# Reading the Interface: A Minibinder Against MoaD

The target is the molybdopterin biosynthesis protein MoaD from the Azotobacter group.

Target sequence: MPTLFVPAPFRKSVEDLSRLEVGAGSVSALLREVDTRYPGFNAQLHGPDGSVKKYIRIFVNGKDIKALDGMETALDTRDEVFIVSAMAGG

Starting binder sequence: SPSERLDREIDSQAKIIIHAGIAARENIDMIVNGGDEEAIDLFAGNIKDAGEEVDFLIRLLKEKLAQ

The two are predicted to dock like this:
């Protein structure tokens, strides 16, 4: 299963875990599955217009998804997904 | 095991810090190549958040050495 790595500001939403194994075929599907397990997780990533906040970056295997297929970037079982926040909120 | 969990947490923190650095590098490139004024604030935020992740990693490493 793909692995999601969670930075400190978001860990309270996911039982203080720094990583989660999440069965999903795309970044968008992965984030939906995490929000299903931990309601409210995705709300932290999105602004009022439903788009991802400008200070949130999502990486797959060290590459920003903006340089890939965005939220529809395909995931394989060994892929590592990282959320990065530029917001000093913690 | 507790030792295996600690090793996994250390690995996670190291990877998270590396990715914060990659994002900060992108902010630098946006300034240098694109003149993006807002990228200064994004860079500063990435560095501050990365500092908090480093502090947590230091605590985990001290725990590892205490074993």
């Amino acid at each position: 299963m793909p692995t999601l790595f969670v930075p400190a500001p978001f860990r309270k939403s996911v039982e203080d875990l720094s990583r989660l194994e999440v069965g999903a075929g795309s970044v968008s599907a992965l984030l939906r599955e995490v929000d299903t397990r931990y309601p409210g997780f995705n709300a932290q990533l999105h602004g009022p217009d439903g788009s991802v906040k400008k200070y949130i970056r999502i990486f797959v295997n060290g590459k920003d998804i903006k340089a890939l297929d965005g939220m529809e970037t395909a995931l394989d079982t060994r892929d590592e997904v990282f959320i990065v926040s530029a917001m000093a909120g913690g | 095991s507790p030792s295996e969990r600690l090793d996994r947490e250390i690995d996670s923190q190291a990877k998270i810090i590396i990715h914060a650095g990659i994002a900060a590098r992108e902010n630098i490139d946006m300034i240098v190549n694109g003149g993006d004024e807002e990228a200064i604030d994004l860079f500063a935020g990435n560095i501050k958040d990365a500092g908090e992740e480093v502090d947590f990693l230091i605590r985990l490493l001290k725990e590892k050495l205490a074993q």

Every structure and every binding outcome described here comes out of a computer model; none has been measured.

## Helix 1 and helix 2 near P7, R11 and F82

Trial 1: What does Q13P + M30S on the binder's helix 1, joined with E53R on helix 2, do to the starting design?

Prediction: the modelled interaction gets much weaker, and the starting design remains the current lead. Before the change, the binder's Q13 hydrogen-bonds to the target's R11, while E53 forms a salt bridge with R11 and a hydrogen bond to the backbone of A8. M30 has no lasting contact. Afterwards the model finds no placement it can trust. Arginine at 53 would probably repel R11, but the three substitutions cannot be separated.

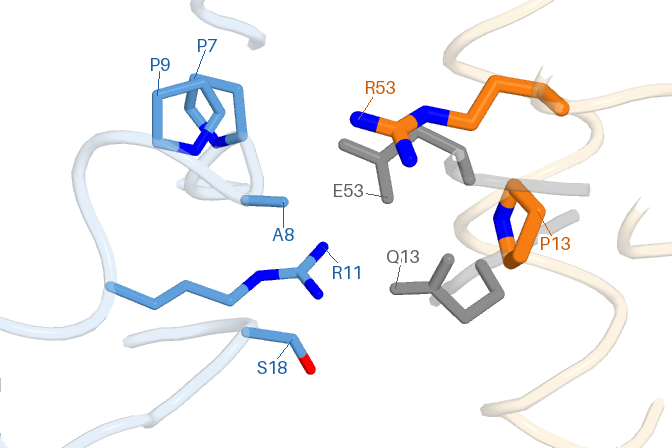
Close-up of Q13P and E53R, old side chains gray and new ones orange, with the target's P7, A8, P9, R11 and S18 in blue. The close-ups each come from a single predicted structure, whose polar contacts are dashed; the text counts only contacts that most of the models share.

Trial 2: How does the binder respond to I16Y, in the middle of helix 1?

Prediction: the substitution is expected to reduce affinity, so isoleucine stays. I16 packs against the target's P7 and F82. Y16 keeps P7 and reaches V84 but loses F82, and K48 on helix 2 loses its contact with the target's A88. A likely reason is size: tyrosine is bulkier than isoleucine and may not fit the same space.

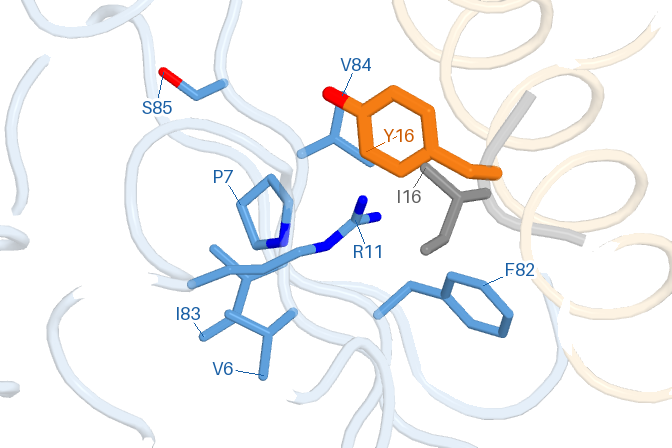
Close-up of I16Y with the target's V6, P7, R11, F82, I83, V84 and S85.

## The R57 and D64 corner, and across to helix 2

Trial 3: What changes with E26Q, further along helix 1?

Prediction: the modelled interaction gets stronger, and E26Q is carried forward in a new current lead. E26 has a salt bridge with the target's R57 but also sits near D64, another negative charge. Q26 gives up the salt bridge, hydrogen-bonds to D64 and packs on F59 and D64, while the neighboring N27 gains a hydrogen bond to R57. Relief of the repulsion from D64 plausibly outweighs the lost salt bridge.

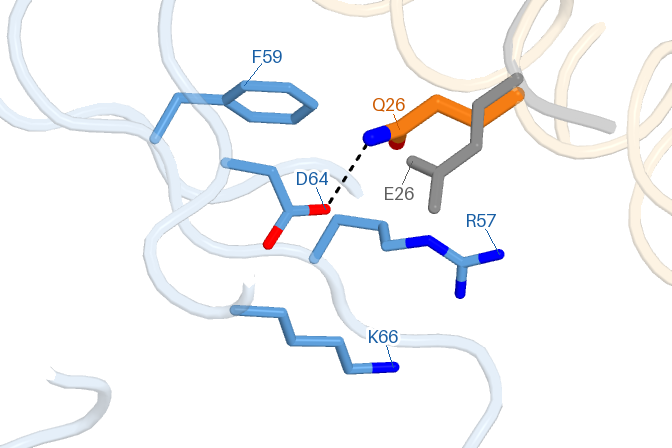
Close-up of E26Q with the target's R57, F59, D64 and K66.

Trial 4: What is the effect of M30W on helix 1 together with L42D + D49H on helix 2?

Prediction: binding is expected to be far weaker, and none of the three is kept. W30 finds no stable partner on the target. D42 gains a salt bridge with K54 but gives up L42's packing on Y55. H49 makes only slight contact with P7 and S85, where D49 had hydrogen-bonded to S85 and to the backbone of M87 and A88. The loss of those hydrogen bonds may matter most, though this trial cannot isolate it.

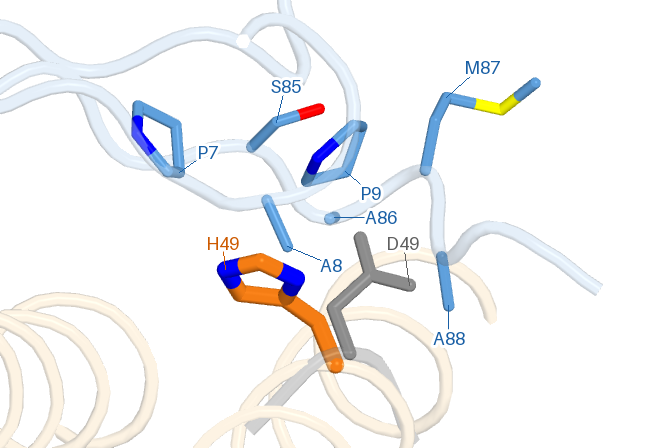
Close-up of D49H with the target's P7, A8, P9, S85, A86, M87 and A88.

## Helix 1 along F59, F82 and R19

Trial 5: What happens with I22G on helix 1?

Prediction: the modelled interaction weakens greatly, and I22 is retained. Isoleucine packs on the target's F59; glycine leaves little more than a passing touch. With no side chain, glycine probably cannot cover this greasy aromatic surface.

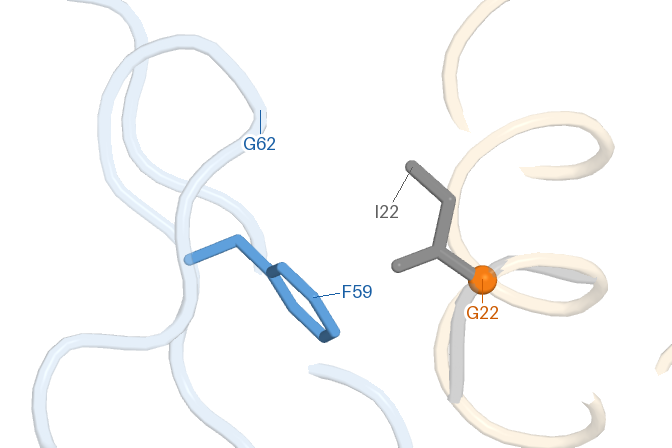
Close-up of I22G with the target's F59 and G62.

Trial 6: How does the current lead take E9D + Q13I + Q26G, all on helix 1?

Prediction: a large loss of affinity is expected, and the lead is unchanged. E9 had only a light contact with the target's S18, but Q13 hydrogen-bonds to R11, and Q26 hydrogen-bonds to D64 and packs on F59. The model gives no reliable placement for the new version. Isoleucine and glycine cannot replace those side-chain hydrogen bonds, which may contribute, but no single substitution can be blamed.

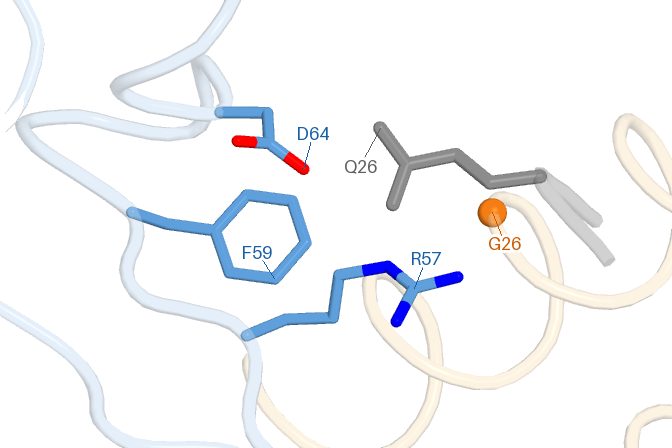
Close-up of Q26G, the variant laid onto the earlier design's pose, with the target's R57, F59 and D64.

Trial 7: Does H19I on helix 1 alter the outcome?

Prediction: affinity is expected to stay about the same, so H19 is kept. Both side chains pack on the target's F59 and F82, and the only recorded loss is I16's contact with P7. Isoleucine's greasy surface seems to serve as well as histidine's ring here.

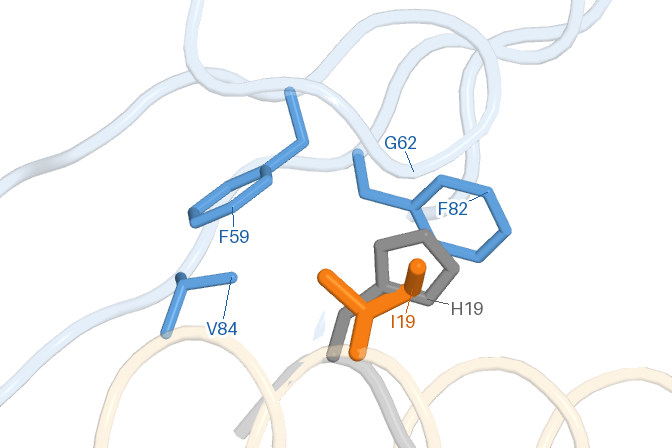
Close-up of H19I with the target's F59, G62, F82 and V84.

Trial 8: What does S12E do near the start of helix 1?

Prediction: the modelled interaction gets weaker, and S12 remains. Serine packs on the target's F5 and hydrogen-bonds to S18 and R19. E12 still packs on F5 and forms a salt bridge with R19, yet D11 loses its own salt bridge with R19, Q13 its hydrogen bond to R11, and K15 its packing on F5. The new acid appears to compete with D11 for one arginine instead of adding to it.

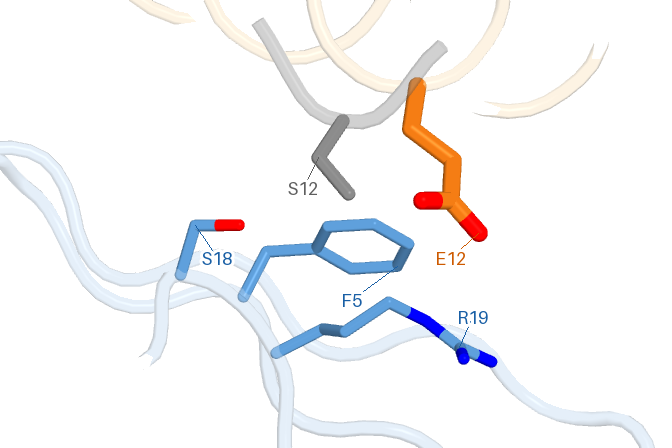
Close-up of S12E with the target's F5, S18 and R19.

Trial 9: And A20E, one turn before A23 on the same helix?

Prediction: no real change in affinity is expected, and A20 stays. Alanine just grazes the target's V84, while E20 packs on it. Valine offers no charge for glutamate to pair with, which may be why the extra contact brings no gain.

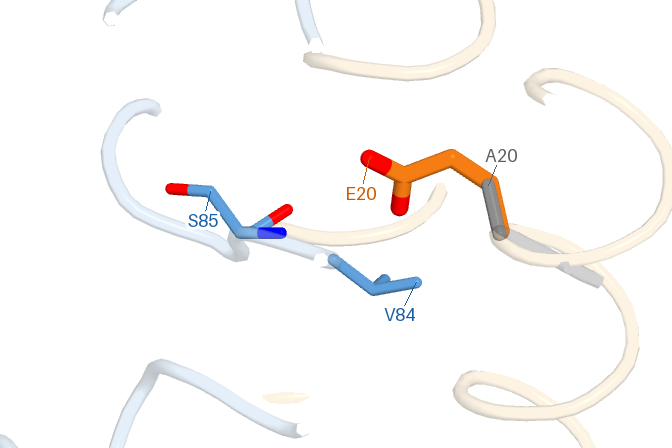
Close-up of A20E with the target's V84 and S85.

## R57 and the neighboring F59 to F82 patch

Trial 10: What follows from N27Y on helix 1?

Prediction: the substitution is expected to enhance affinity, and N27Y joins E26Q in the current lead. N27 hydrogen-bonds to the target's R57. Y27 keeps that bond and also packs on R57 and A86. Nearby, H19 gains a hydrogen bond to the backbone of G62, though I16 loses P7. Tyrosine probably helps by pairing a polar group with a broad aromatic ring.

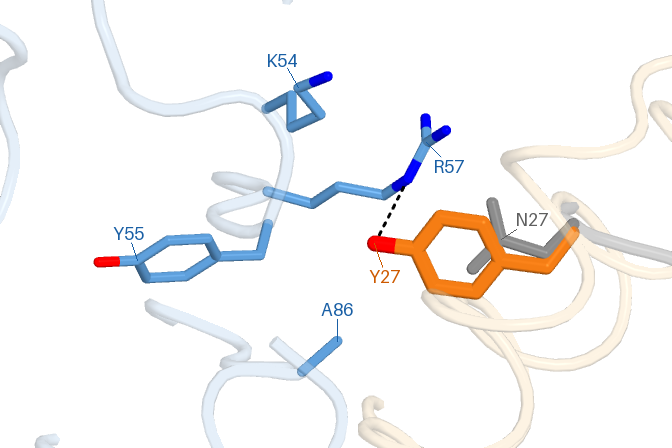
Close-up of N27Y with the target's K54, Y55, R57 and A86.

Trial 11: How does the new lead respond to H19F?

Prediction: the modelled interaction gets far weaker, and H19 is retained. F19 still packs on the target's F59 and F82 and adds G62, but the hydrogen bond to G62's backbone is gone, as is D49's packing on S85. These modest losses do not clearly explain so large a drop.

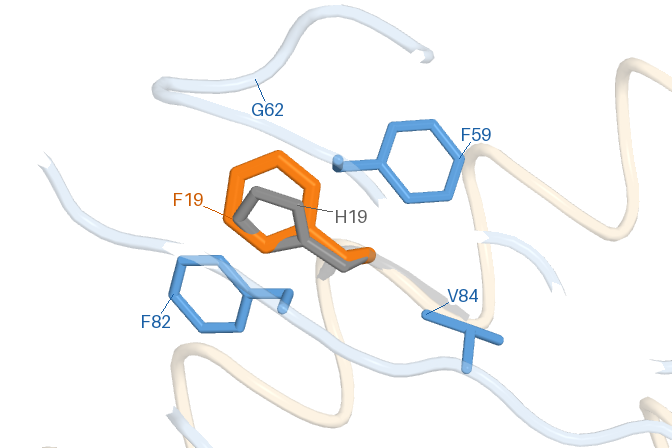
Close-up of H19F with the target's F59, G62, F82 and V84.

Trial 12: What about H19N at the same position?

Prediction: affinity is expected to hold about level, so H19 stays for now. N19 packs on the target's F82 but loses F59 and the hydrogen bond to G62, while I22 picks up packing on G62. Since asparagine also lacks that hydrogen bond, its loss alone is unlikely to account for the result with phenylalanine.

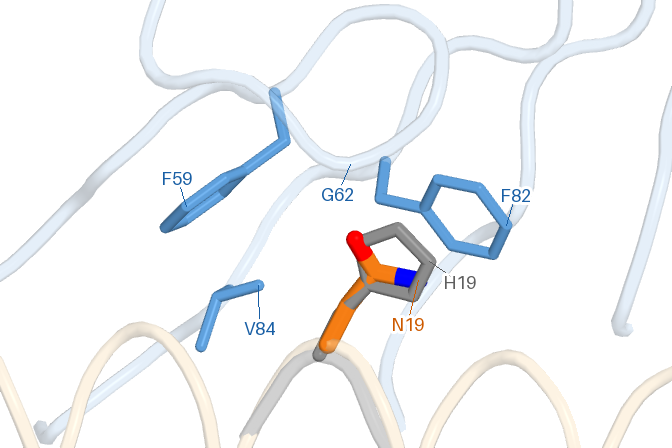
Close-up of H19N with the target's F59, G62, F82 and V84.

## Both helices, from E80 to R57 and A88

Trial 13: What do K15W + Q26D on helix 1 and D49S on helix 2 do together?

Prediction: the modelled interaction gets weaker, and all three original residues remain. W15 packs on the target's F82 but loses K15's salt bridge with E80. D26 gains a salt bridge with R57 while placing a negative charge near D64. S49 keeps hydrogen bonds to the target's backbone but loses D49's packing on S85, A86 and A88. Tryptophan cannot replace lysine's charge beside E80, one possible cause among several.

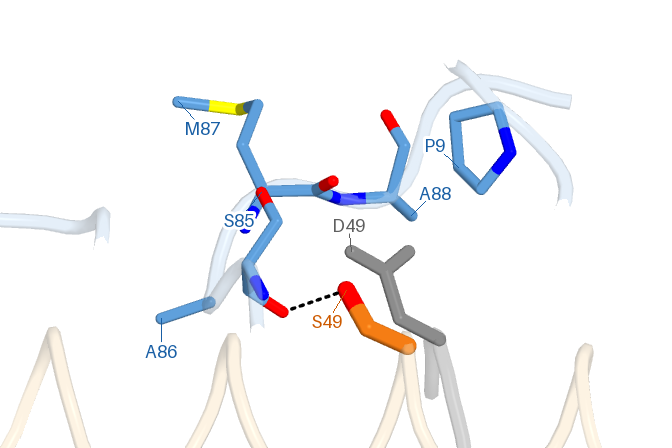
Close-up of D49S with the target's P9, S85, A86, M87 and A88.

Trial 14: Does I22L on helix 1 make a difference?

Prediction: affinity is expected to be about the same, and I22 stays in the lead. L22 packs on the target's F59, as isoleucine does, and adds G62, while H19 loses its hydrogen bond to G62's backbone. The two side chains are similar in size and greasiness, which fits the even result.

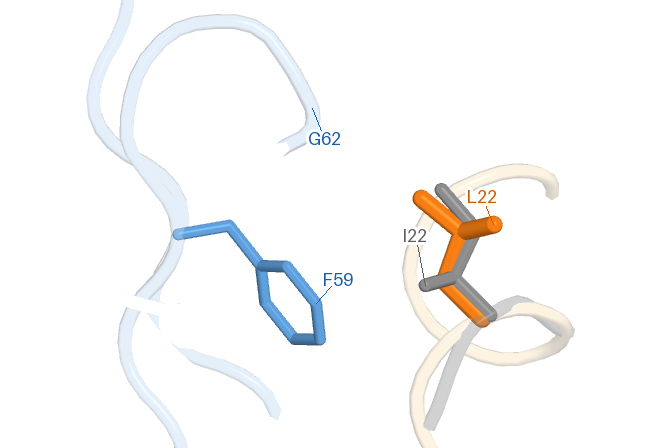
Close-up of I22L with the target's F59 and G62.

Trial 15: What happens when H19N + I22L + M30E are combined on helix 1?

Prediction: the combination is expected to enhance affinity, and all three substitutions enter the current lead. N19 packs on the target's F82, L22 packs on F59 and G62, and E30 forms a salt bridge with R57, which M30 only grazed. H19N and I22L each made little difference alone, so the new charge pair is a likely contributor; M30E was not tried by itself, however.

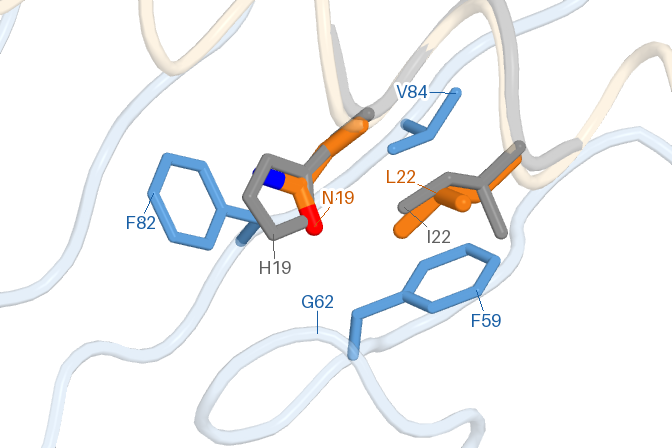
Close-up of H19N and I22L with the target's F59, G62, F82 and V84.

Trial 16: How does the lead respond to K15Y + N19W on helix 1 with G45T on helix 2?

Prediction: a severe loss of affinity is expected, and the lead stands. K15 has a salt bridge with the target's E80 and packs on F5 and F82; N19 packs on F82; G45 lies lightly against S85 through G89. The model offers no dependable placement for the variant. Added bulk at 19 and 45 may crowd the interface, but the trial does not separate the causes.

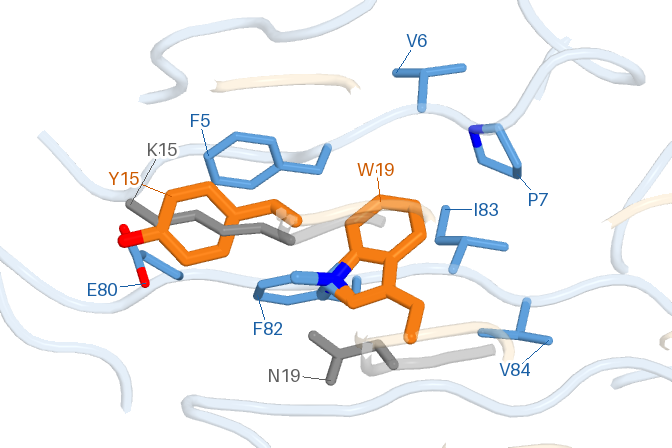
Close-up of K15Y and N19W with the target's F5, V6, P7, E80, F82, I83 and V84.

## Helix 2 at A8 and R11

Trial 17: What does E53K do, taken alone?

Prediction: the modelled interaction gets much weaker, and E53 is kept. Glutamate's salt bridge with the target's R11 and hydrogen bond to A8's backbone both vanish, and K53 finds no lasting contact. Q13 also loses R11. Lysine carries the same charge as R11, so repulsion probably replaces attraction.

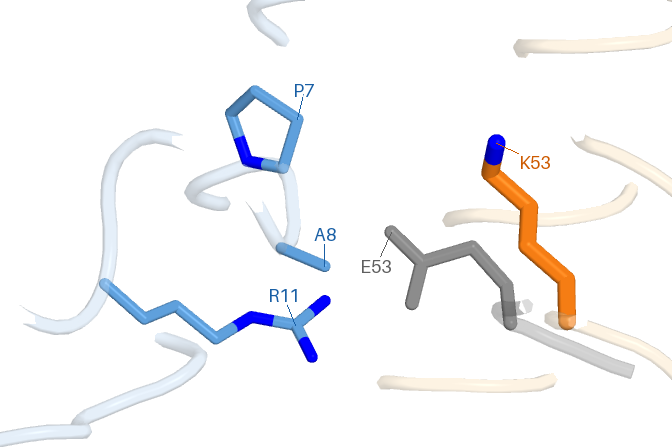
Close-up of E53K with the target's P7, A8 and R11.

## The finished design

Final binder sequence: SPSERLDREIDSQAKIIINAGLAARQYIDEIVNGGDEEAIDLFAGNIKDAGEEVDFLIRLLKEKLAQ

The overall best is the lead from trial 15, carrying H19N + I22L + E26Q + N27Y + M30E. Its predicted affinity is far better than that of the starting design, and the model is confident in its interface.

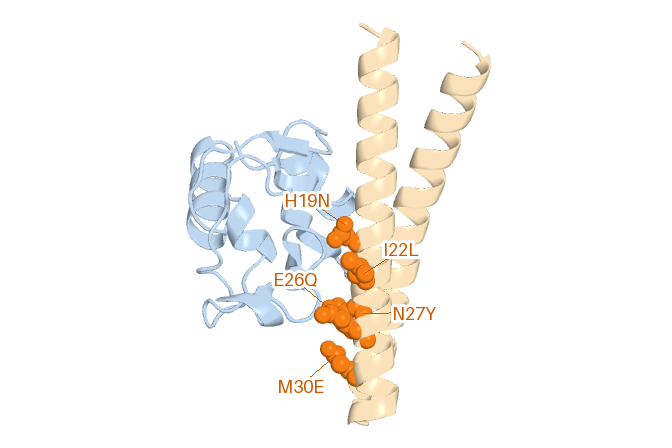
The whole final complex, target pale blue and binder pale orange, with the side chains that differ from the start as orange spheres.

## What this target wants from a binder

The predictions favor a helix 1 that presents greasy side chains to the target's F59 and F82. Position 16 suits isoleucine better than tyrosine. Position 22 accepts isoleucine or leucine but not glycine. Position 19 tolerates histidine, isoleucine or asparagine, but phenylalanine is predicted to be costly.

Around R57 and D64, they favor an uncharged, hydrogen-bonding glutamine over glutamate at 26, and tyrosine over asparagine at 27. Glutamate at 30 looks useful beside R57, though its support comes from a combination.

Acidic residues suit the target's arginines when each has its own place. Glutamate at 53 answers R11, and a positive charge there is best avoided. D11 already pairs with R19, so serine is preferred over a second acid at 12.

K15, beside E80, and D49, near S85 to A88, also appear worth keeping, but they were replaced only alongside other residues, so that advice is tentative. Position 20 seems forgiving. Overall, the predictions favor matching charge and size to each neighbor over simply adding contacts.